The starting design is an antibody Fv with no convincing modelled position on its target, a bacterial Amphi-Trp domain-containing protein. All structures and binding changes here are computed, and none has been checked by measurement.

Target: MDLVKLEDKQTLSREDAAAHLRAIADELASGNDFRIERDGLRFVAKVPATVRLKVELEVEDDETELEIELTW

Starting design: VH: QVQLVQSGAEVKKPGSSVKVSCKASGYTFTDYDIHWVRQAPGQGLEWIGYIDPEDGETEYNQNFKDKATITADESTNTAYMELSSLRSEDTAFYFCARDLGVLQYWGQGTTVTVSS VL: DIQLTQSPSSLSASVGDRVTMSCKSSQSLYFEQMDVYFLAWYQQKPGKAPKLLIYWHDYLQSGVPSRFSGSGSGTDFTLTISSLQPEDIATYYCHQIRSPSTFGGGTKLEIK

Predicted complex (target, then binder):
């Protein structure tokens, strides 16, 4: 059972997607808390000094995916 | 706007079964667990169980394990709770509620009355 | 299994009073990954669904009057109404979500 699962799915211009990623990066760089608000609820994840980063590019006949994953 | 709309009141005879529905709207149904909660007349709240609509995973309060069956239908964004072998002590108000670490949104409730 | 014990079971107070009620958990509700206690408070009026007031022991739900607050530490939690209003007549439940999920027995609040 997932205790908390927050998903945000959007269709954006490339430039707006880049702005979203920069905002996420800025929050990670600013401290050890990562904050998300959903449905009026405030979520905080504690992020340690060291994280595992995965960047994966997958190319298929009908879809290309860039995946960015942080775990800790 | 998140809404959980439950089916209407039921009057049933002992020994029969009832299936209460909880139709969700305003969000992606498979992203959140749905819980069921009972309240007997004049009594407190009692947790029955939950379902994860994404994979059908369920868990039940031990007291309801042989009484309740919780299911979900992704195609209609609807969760169900079936109560079997009804007895008079199953008379209660039944709620569904959506889980995101807390039960934030609740259905309006369904009265199930069991009488001969 | 986690038991929640609420006290008092009923409570009578006057408009304007500061009201407190207690919820004690048989086990810690602390979730280290978020640094919160997974304890919520609900208000329920007769014939209505419960309404979320406080989540993760002391976060105020959007739209809930600021006279409501939650506090606590360890296994002991308190719901406070700083100045009781007539519309606060209700039964109040604490709740924890971890399986098997459990509710406290409730505190029924009445006006003197």
């Amino acid at each position: 059972m997932d205790l908390v699962k927050l998903e945000d799915k959007q269709t954006l211009s490339r430039e707006d997607a880049a702005a979203h990623l920069r905002a996420i990066a800025d929050e990670l760089a600013s401290g050890n808390d990562f904050r998300i608000e959903r449905d009026g609820l405030r979520f905080v994840a504690k992020v340690p000094a060291t994280v595992r980063l995965k960047v994966e590019l997958e190319v298929e006949d009908d879809e290309t995916e860039l995946e960015i994953e942080l775990t800790w | 706007q998140v809404q959980l709309v439950q089916s209407g009141a039921e009057v049933k005879k002992p020994g029969s079964s009832v299936k209460v529905s909880c139709k969700a709207s305003g969000y992606t149904f498979t992203d959140y667990d749905i819980h069921w909660v009972r309240q007997a007349p004049g009594q407190g709240l009692e947790w029955i169980g939950y379902i994860d609509p994404e994979d059908g995973e369920t868990e039940y309060n031990q007291n309801f394990k042989d009484k309740a069956t919780i299911t979900a239908d992704e195609s209609t964004n609807t969760a169900y709770m079936e109560l079997s072998s009804l007895r008079s002590e199953d008379t209660a108000f039944y709620f569904c509620a959506r889980d995101l670490g807390v039960l934030q949104y609740w259905g309006q409730g369904t009265t199930v009355t069991v009488s001969s | 299994d986690i038991q929640l014990t609420q006290s008092p079971s009923s409570l009578s107070a006057s408009v304007g009073d500061r009201v407190t009620m207690s919820c004690k958990s048989s086990q810690s509700l602390y979730f280290e990954q978020m640094d919160v206690y997974f304890l919520a408070w609900y208000q329920q009026k007769p014939g209505k669904a419960p309404k979320l007031l406080i989540y993760w022991h002391d976060y105020l739900q959007s739209g809930v009057p600021s006279r409501f607050s939650g506090s606590g530490s360890g296994t002991d939690f308190t719901l406070t109404i700083s100045s009781l209003q007539p519309e606060d007549i209700a039964t109040y439940y604490c709740h924890q979500i971890r399986s098997p999920s459990t509710f406290g027995g409730g505190t029924k609040l009445e006006i003197k």

Residues are numbered sequentially along each chain.

## Charge in CDR-H3

Problem: What does V to D at heavy-chain position 102 do?

Solution: It is predicted to weaken binding. Neither version has a reliable pose, so contacts cannot say why.

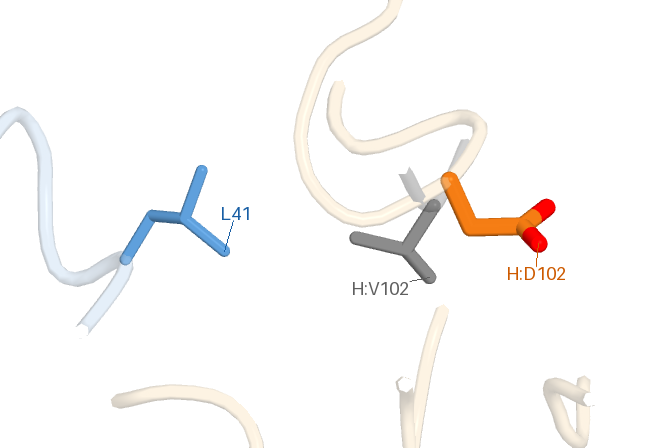
V to D at heavy-chain position 102 near target L41, with the old side chain gray, the new one orange and the target's residues blue. In every panel, a dashed line is a polar contact in that particular model; the text counts only contacts that most of the models share.

## Trimming CDR-L1

Problem: How about M to A at light-chain position 34?

Solution: This variant comes out behind in the prediction, again with no trustworthy structure to interpret.

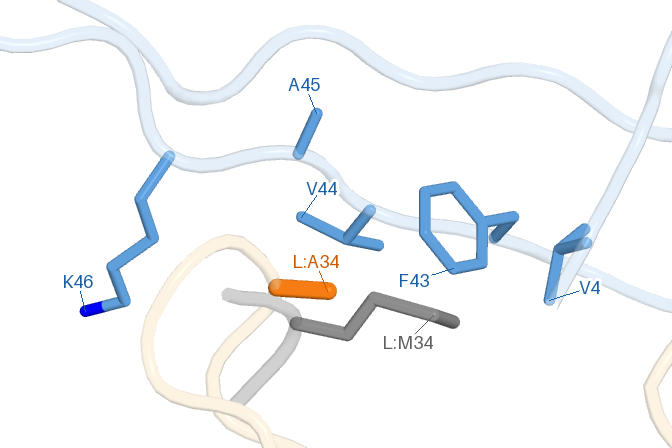
M to A at light-chain position 34, with target V4 and F43 through K46.

## A pair in CDR-L3

Problem: What follows from I to K at light-chain position 97 with P to G at light-chain position 100?

Solution: The pair is expected to enhance affinity and is carried forward. A credible pose appears, with light-chain K97 hydrogen-bonding to the backbone of target D2 and L3 and resting against L3. Light-chain G100 only grazes target M1, but glycine could let the loop rearrange, so either substitution may matter.

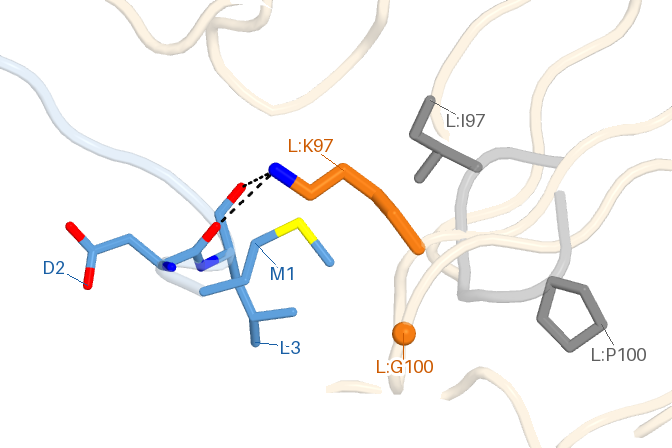
I to K at light-chain position 97 and P to G at 100, with target M1, D2 and L3.

## An amide and an indole

Problem: How does R to N at heavy-chain position 98 fare with M to W at light-chain position 34?

Solution: It is less likely to bind, by the model, than the best design so far. Previously, heavy-chain R98 formed a salt bridge with target D39, and light-chain M34 nestled against target V4 and V44. The pose now becomes uncertain, perhaps through lost charge pairing or added bulk.

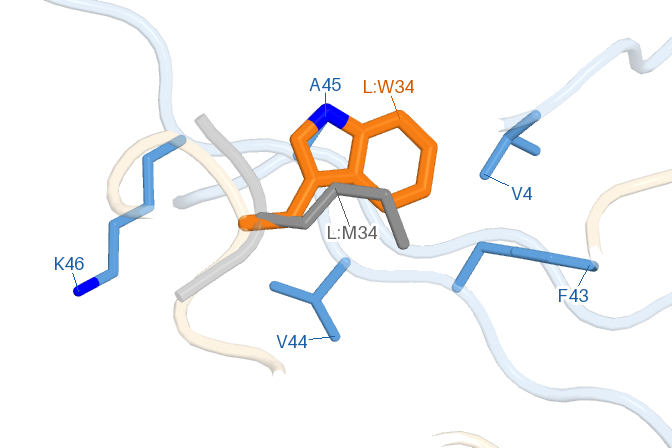
M to W at light-chain position 34, with target V4 and F43 through K46.

## Ring or branch

Problem: What about F to L at light-chain position 31, in CDR-L1?

Solution: This substitution is predicted to strengthen binding, and it stays. Both side chains contact target L3, so leucine may simply fit better. Light-chain W56 also gains contact with target R42, while light-chain K97 loses its packing against target L3.

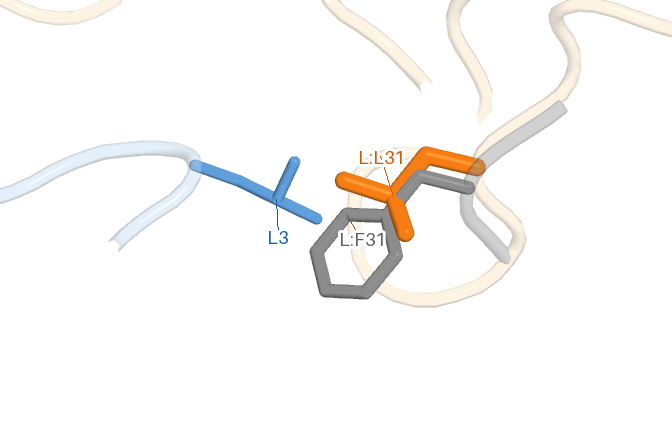
F to L at light-chain position 31, beside target L3.

## Larger side chains

Problem: What comes of D to E at heavy-chain position 31 plus L to W at light-chain position 60?

Solution: Predicted affinity is about the same, and neither is kept. Either acid at heavy-chain 31 lies near the like charge of target E7, though a salt bridge to target K9 gives way to packing. Light-chain 60 only brushes target R42 either way.

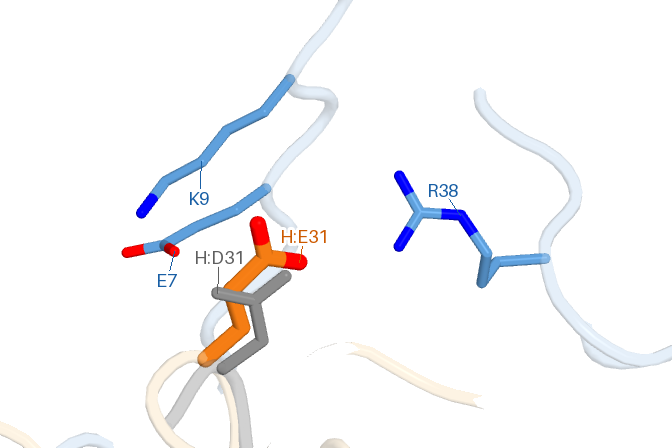
D to E at heavy-chain position 31, with target E7, K9 and R38.

## Aromatic rings

Problem: What happens with G to F at heavy-chain position 101 and Y to W at light-chain framework position 55?

Solution: The variant is expected to be a much weaker binder. Heavy-chain F101 reaches target V4, L41 and F43 where glycine made little contact, but its CDR-H3 neighbours lose contacts with target D39, L41 and F43, suggesting crowding. Light-chain W55 still meets target L41 but lacks tyrosine's hydrogen bond to the target R42 backbone.

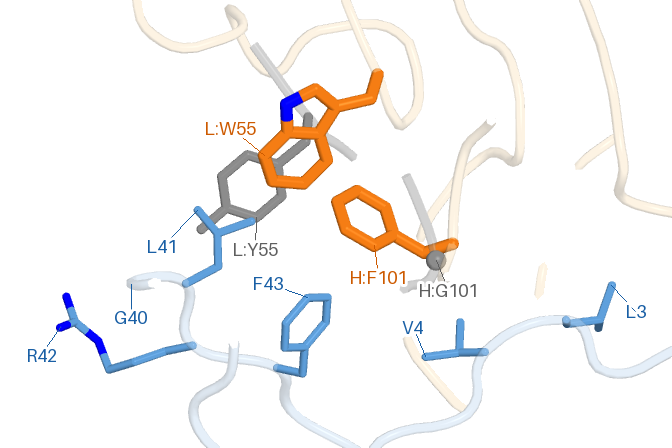
G to F at heavy-chain position 101 and Y to W at light-chain position 55, with target V4, L41, R42 and F43.

## Moving acids around

Problem: What is the effect of D to S at heavy-chain position 31, D to Y at heavy-chain position 33 and Y to D at light-chain position 59?

Solution: The trio comes out ahead in the prediction and is adopted. In CDR-H1, heavy-chain S31 hydrogen-bonds to target E7, removing a like-charge pairing but giving up the salt bridge to target K9. Heavy-chain Y33 lies against target M1, D2 and K5 and hydrogen-bonds to D2, where aspartate hardly reached K5. Light-chain D59 touches target R42 less than tyrosine did. The credit cannot be divided.

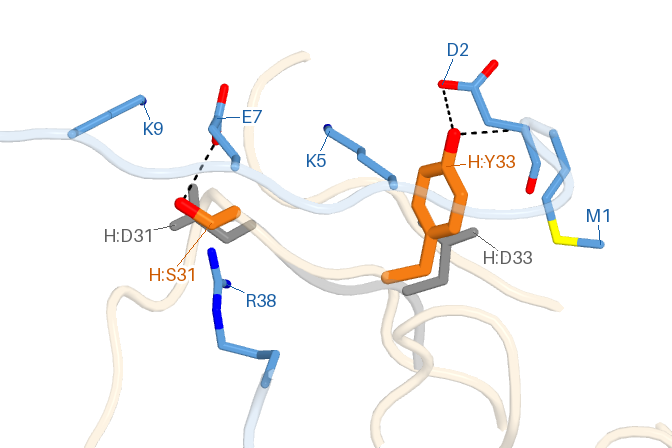
D to S at heavy-chain position 31 and D to Y at 33, with target M1, D2, K5, E7 and K9.

## Trading tyrosine and arginine

Problem: How does Y to R at light-chain position 55 do alongside R to Y at light-chain position 98?

Solution: Together they are expected to reduce affinity. Both positions keep their contacts, so the cause may be indirect: heavy-chain Q104 and Y105 let go of target D39, although other contacts form.

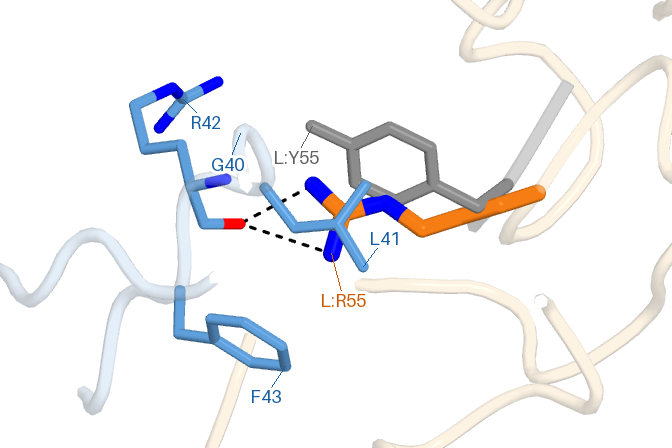
Y to R at light-chain position 55, with target G40 through F43.

## Similar chemistry

Problem: What about R to K at heavy-chain position 98 with S to A at light-chain position 62?

Solution: The prediction is roughly level, so the best design so far stands. Lysine preserves the salt bridge to target D39, suggesting that positive charge is what counts. Light-chain 62 merely skims target G40 in both forms.

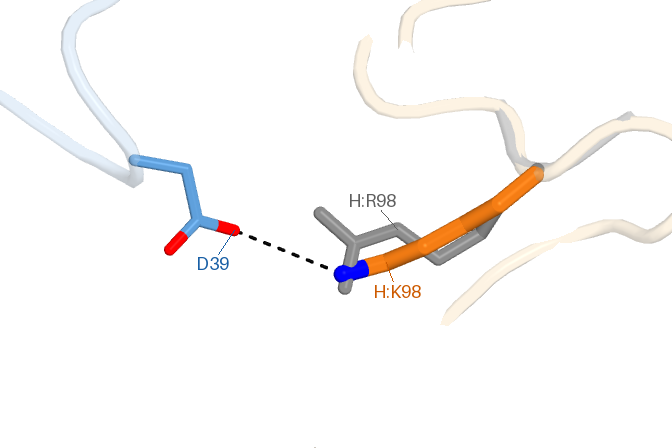
R to K at heavy-chain position 98, beside target D39.

## CDR-H3 and CDR-L1

Problem: Where do Y to N at heavy-chain position 105 and V to I at light-chain position 36 lead?

Solution: This variant is more likely to bind, by the model, and both substitutions are kept. Heavy-chain Y105 had touched target D39, yet neither new residue makes a lasting contact, so direct interactions do not explain the gain. The loops may shift, since light-chain M34 now meets target F43 and light-chain K97 meets target M1.

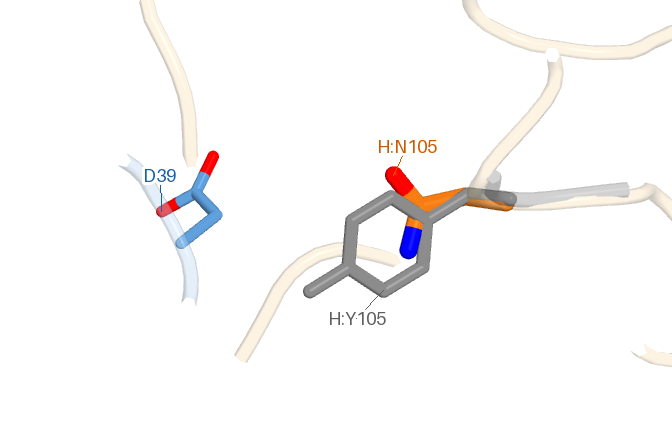
Y to N at heavy-chain position 105, with target D39.

## New charges

Problem: What do Y to R at heavy-chain position 33 and Q to D at light-chain position 33 bring?

Solution: Binding is predicted to weaken. Heavy-chain R33 gains a salt bridge to target D2 but loses tyrosine's packing with target M1 and K5, which may be worth more. Light-chain 33 keeps its hydrogen bond to target K46, which uses only backbone atoms.

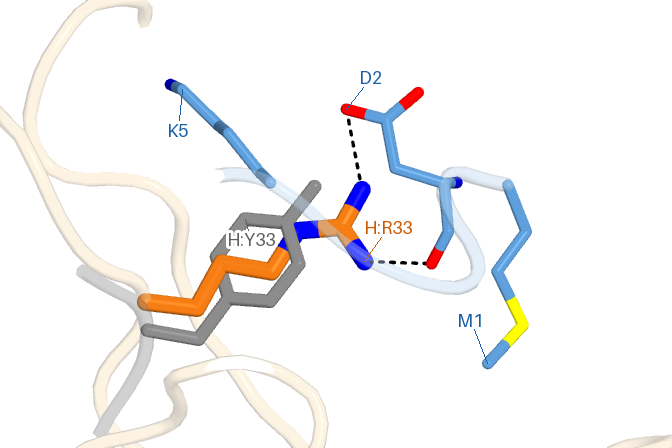
Y to R at heavy-chain position 33, with target M1, D2 and K5.

## Revisiting starting residues

Problem: What results from S to D at heavy-chain position 31, Y to D at heavy-chain position 33 and L to F at light-chain position 31?

Solution: The variant falls far behind in the prediction. The aspartates form salt bridges with target K9 and K5, but tyrosine's broad contact disappears, and heavy-chain D31 and D52 sit near target E7 and D2 respectively. Repulsion and lost packing plausibly outweigh the bridges. Light-chain F31 still contacts target L3.

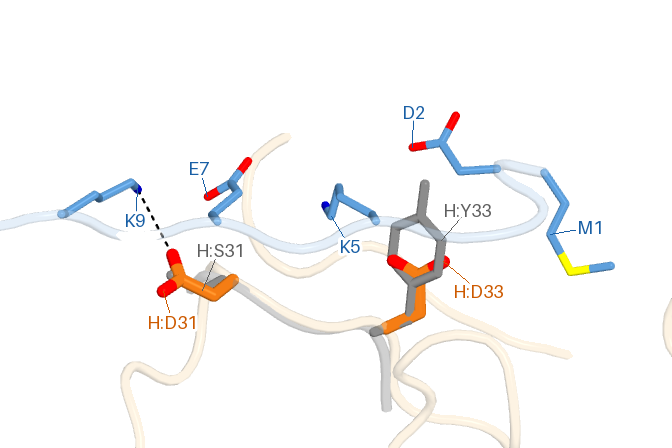
S to D at heavy-chain position 31 and Y to D at 33, with target M1, D2, K5, E7 and K9.

## Changing polarity

Problem: How do T to I at heavy-chain position 30, L to N at light-chain position 31 and Y to Q at light-chain position 55 fare?

Solution: They are expected to reduce affinity sharply. Light-chain N31 scarcely reaches the hydrophobic target L3 that leucine packed against, and light-chain Q55 drops the hydrogen bond to the target R42 backbone. Either loss could contribute, while heavy-chain 30 stays peripheral.

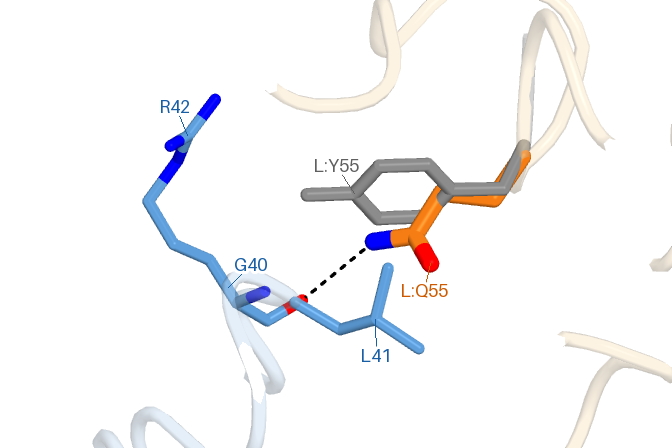
Y to Q at light-chain position 55, with target G40, L41 and R42.

## Methionine and histidine

Problem: What happens with Y to M at heavy-chain position 32 and K to H at light-chain position 97?

Solution: The result is expected to be a weaker binder, possibly through lost hydrogen bonds. Methionine lacks tyrosine's bond to target R38, and the shorter histidine still touches target M1 but misses the L3 backbone. Heavy-chain S31 also loses its bond to target E7.

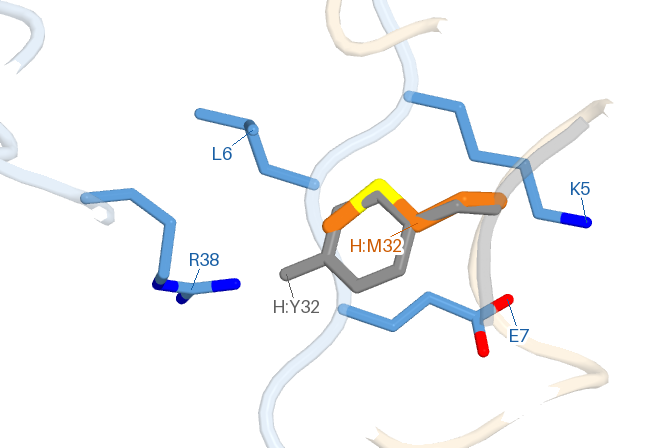
Y to M at heavy-chain position 32, with target K5, L6, E7 and R38.

## A hydroxyl and a glycine

Problem: What about F to Y at light-chain position 38 with D to G at light-chain position 59?

Solution: The pair is predicted to weaken binding. Light-chain Y38 keeps the packing against target L3 and V4 and adds a hydrogen bond to the L3 backbone. However, target R42 loses both the salt bridge that light-chain D59 makes in the best design so far and a backbone hydrogen bond with light-chain W56, which may cost more.

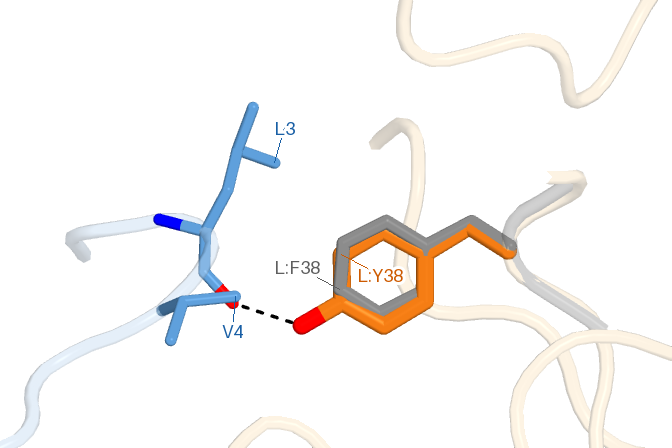
F to Y at light-chain position 38, with target L3 and V4.

## What this target wants

The overall best design is the variant that introduces heavy-chain N105 and light-chain I36. It also carries heavy-chain S31 and Y33 and light-chain L31, D59, K97 and G100. It comes out far ahead of the start in the prediction, with moderate confidence in its interface.

Final design: VH: QVQLVQSGAEVKKPGSSVKVSCKASGYTFTSYYIHWVRQAPGQGLEWIGYIDPEDGETEYNQNFKDKATITADESTNTAYMELSSLRSEDTAFYFCARDLGVLQNWGQGTTVTVSS VL: DIQLTQSPSSLSASVGDRVTMSCKSSQSLYLEQMDIYFLAWYQQKPGKAPKLLIYWHDDLQSGVPSRFSGSGSGTDFTLTISSLQPEDIATYYCHQKRSGSTFGGGTKLEIK

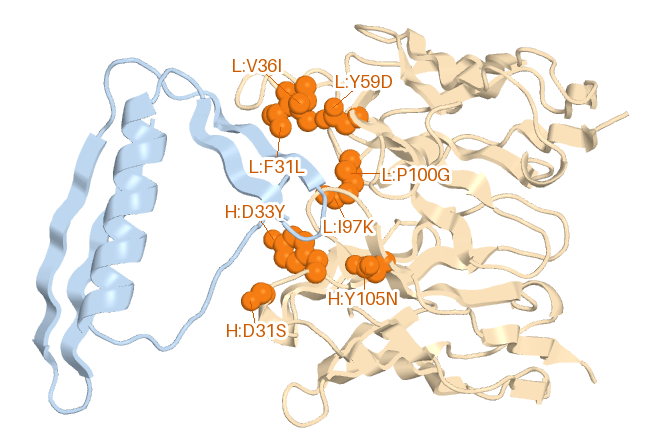
The final complex, with the target pale blue, the binder pale orange and side chains that differ from the start as orange spheres.

The predictions favor holding both the target's N-terminal loop and its R38 to K46 stretch. On the loop, they favor hydrophobic light-chain L31 and F38 against target L3, a long hydrogen-bond donor at light-chain 97, a broad aromatic at heavy-chain 33 and a small, neutral polar residue at heavy-chain 31.

Along the other stretch, they favor heavy-chain Y32 bonding to target R38, a positive charge at heavy-chain 98 facing target D39, and flexible light-chain M34 against target F43 and V44. Light-chain Y55 and W56 hold the backbone of target R42, while light-chain D59 pairs with its charge.

They disfavor acids at heavy-chain 31 and 33 together, bulk at heavy-chain 101, and replacing light-chain M34 or Y55. Most of these lessons come from combined substitutions, so the pattern is firmer than the role of any single position.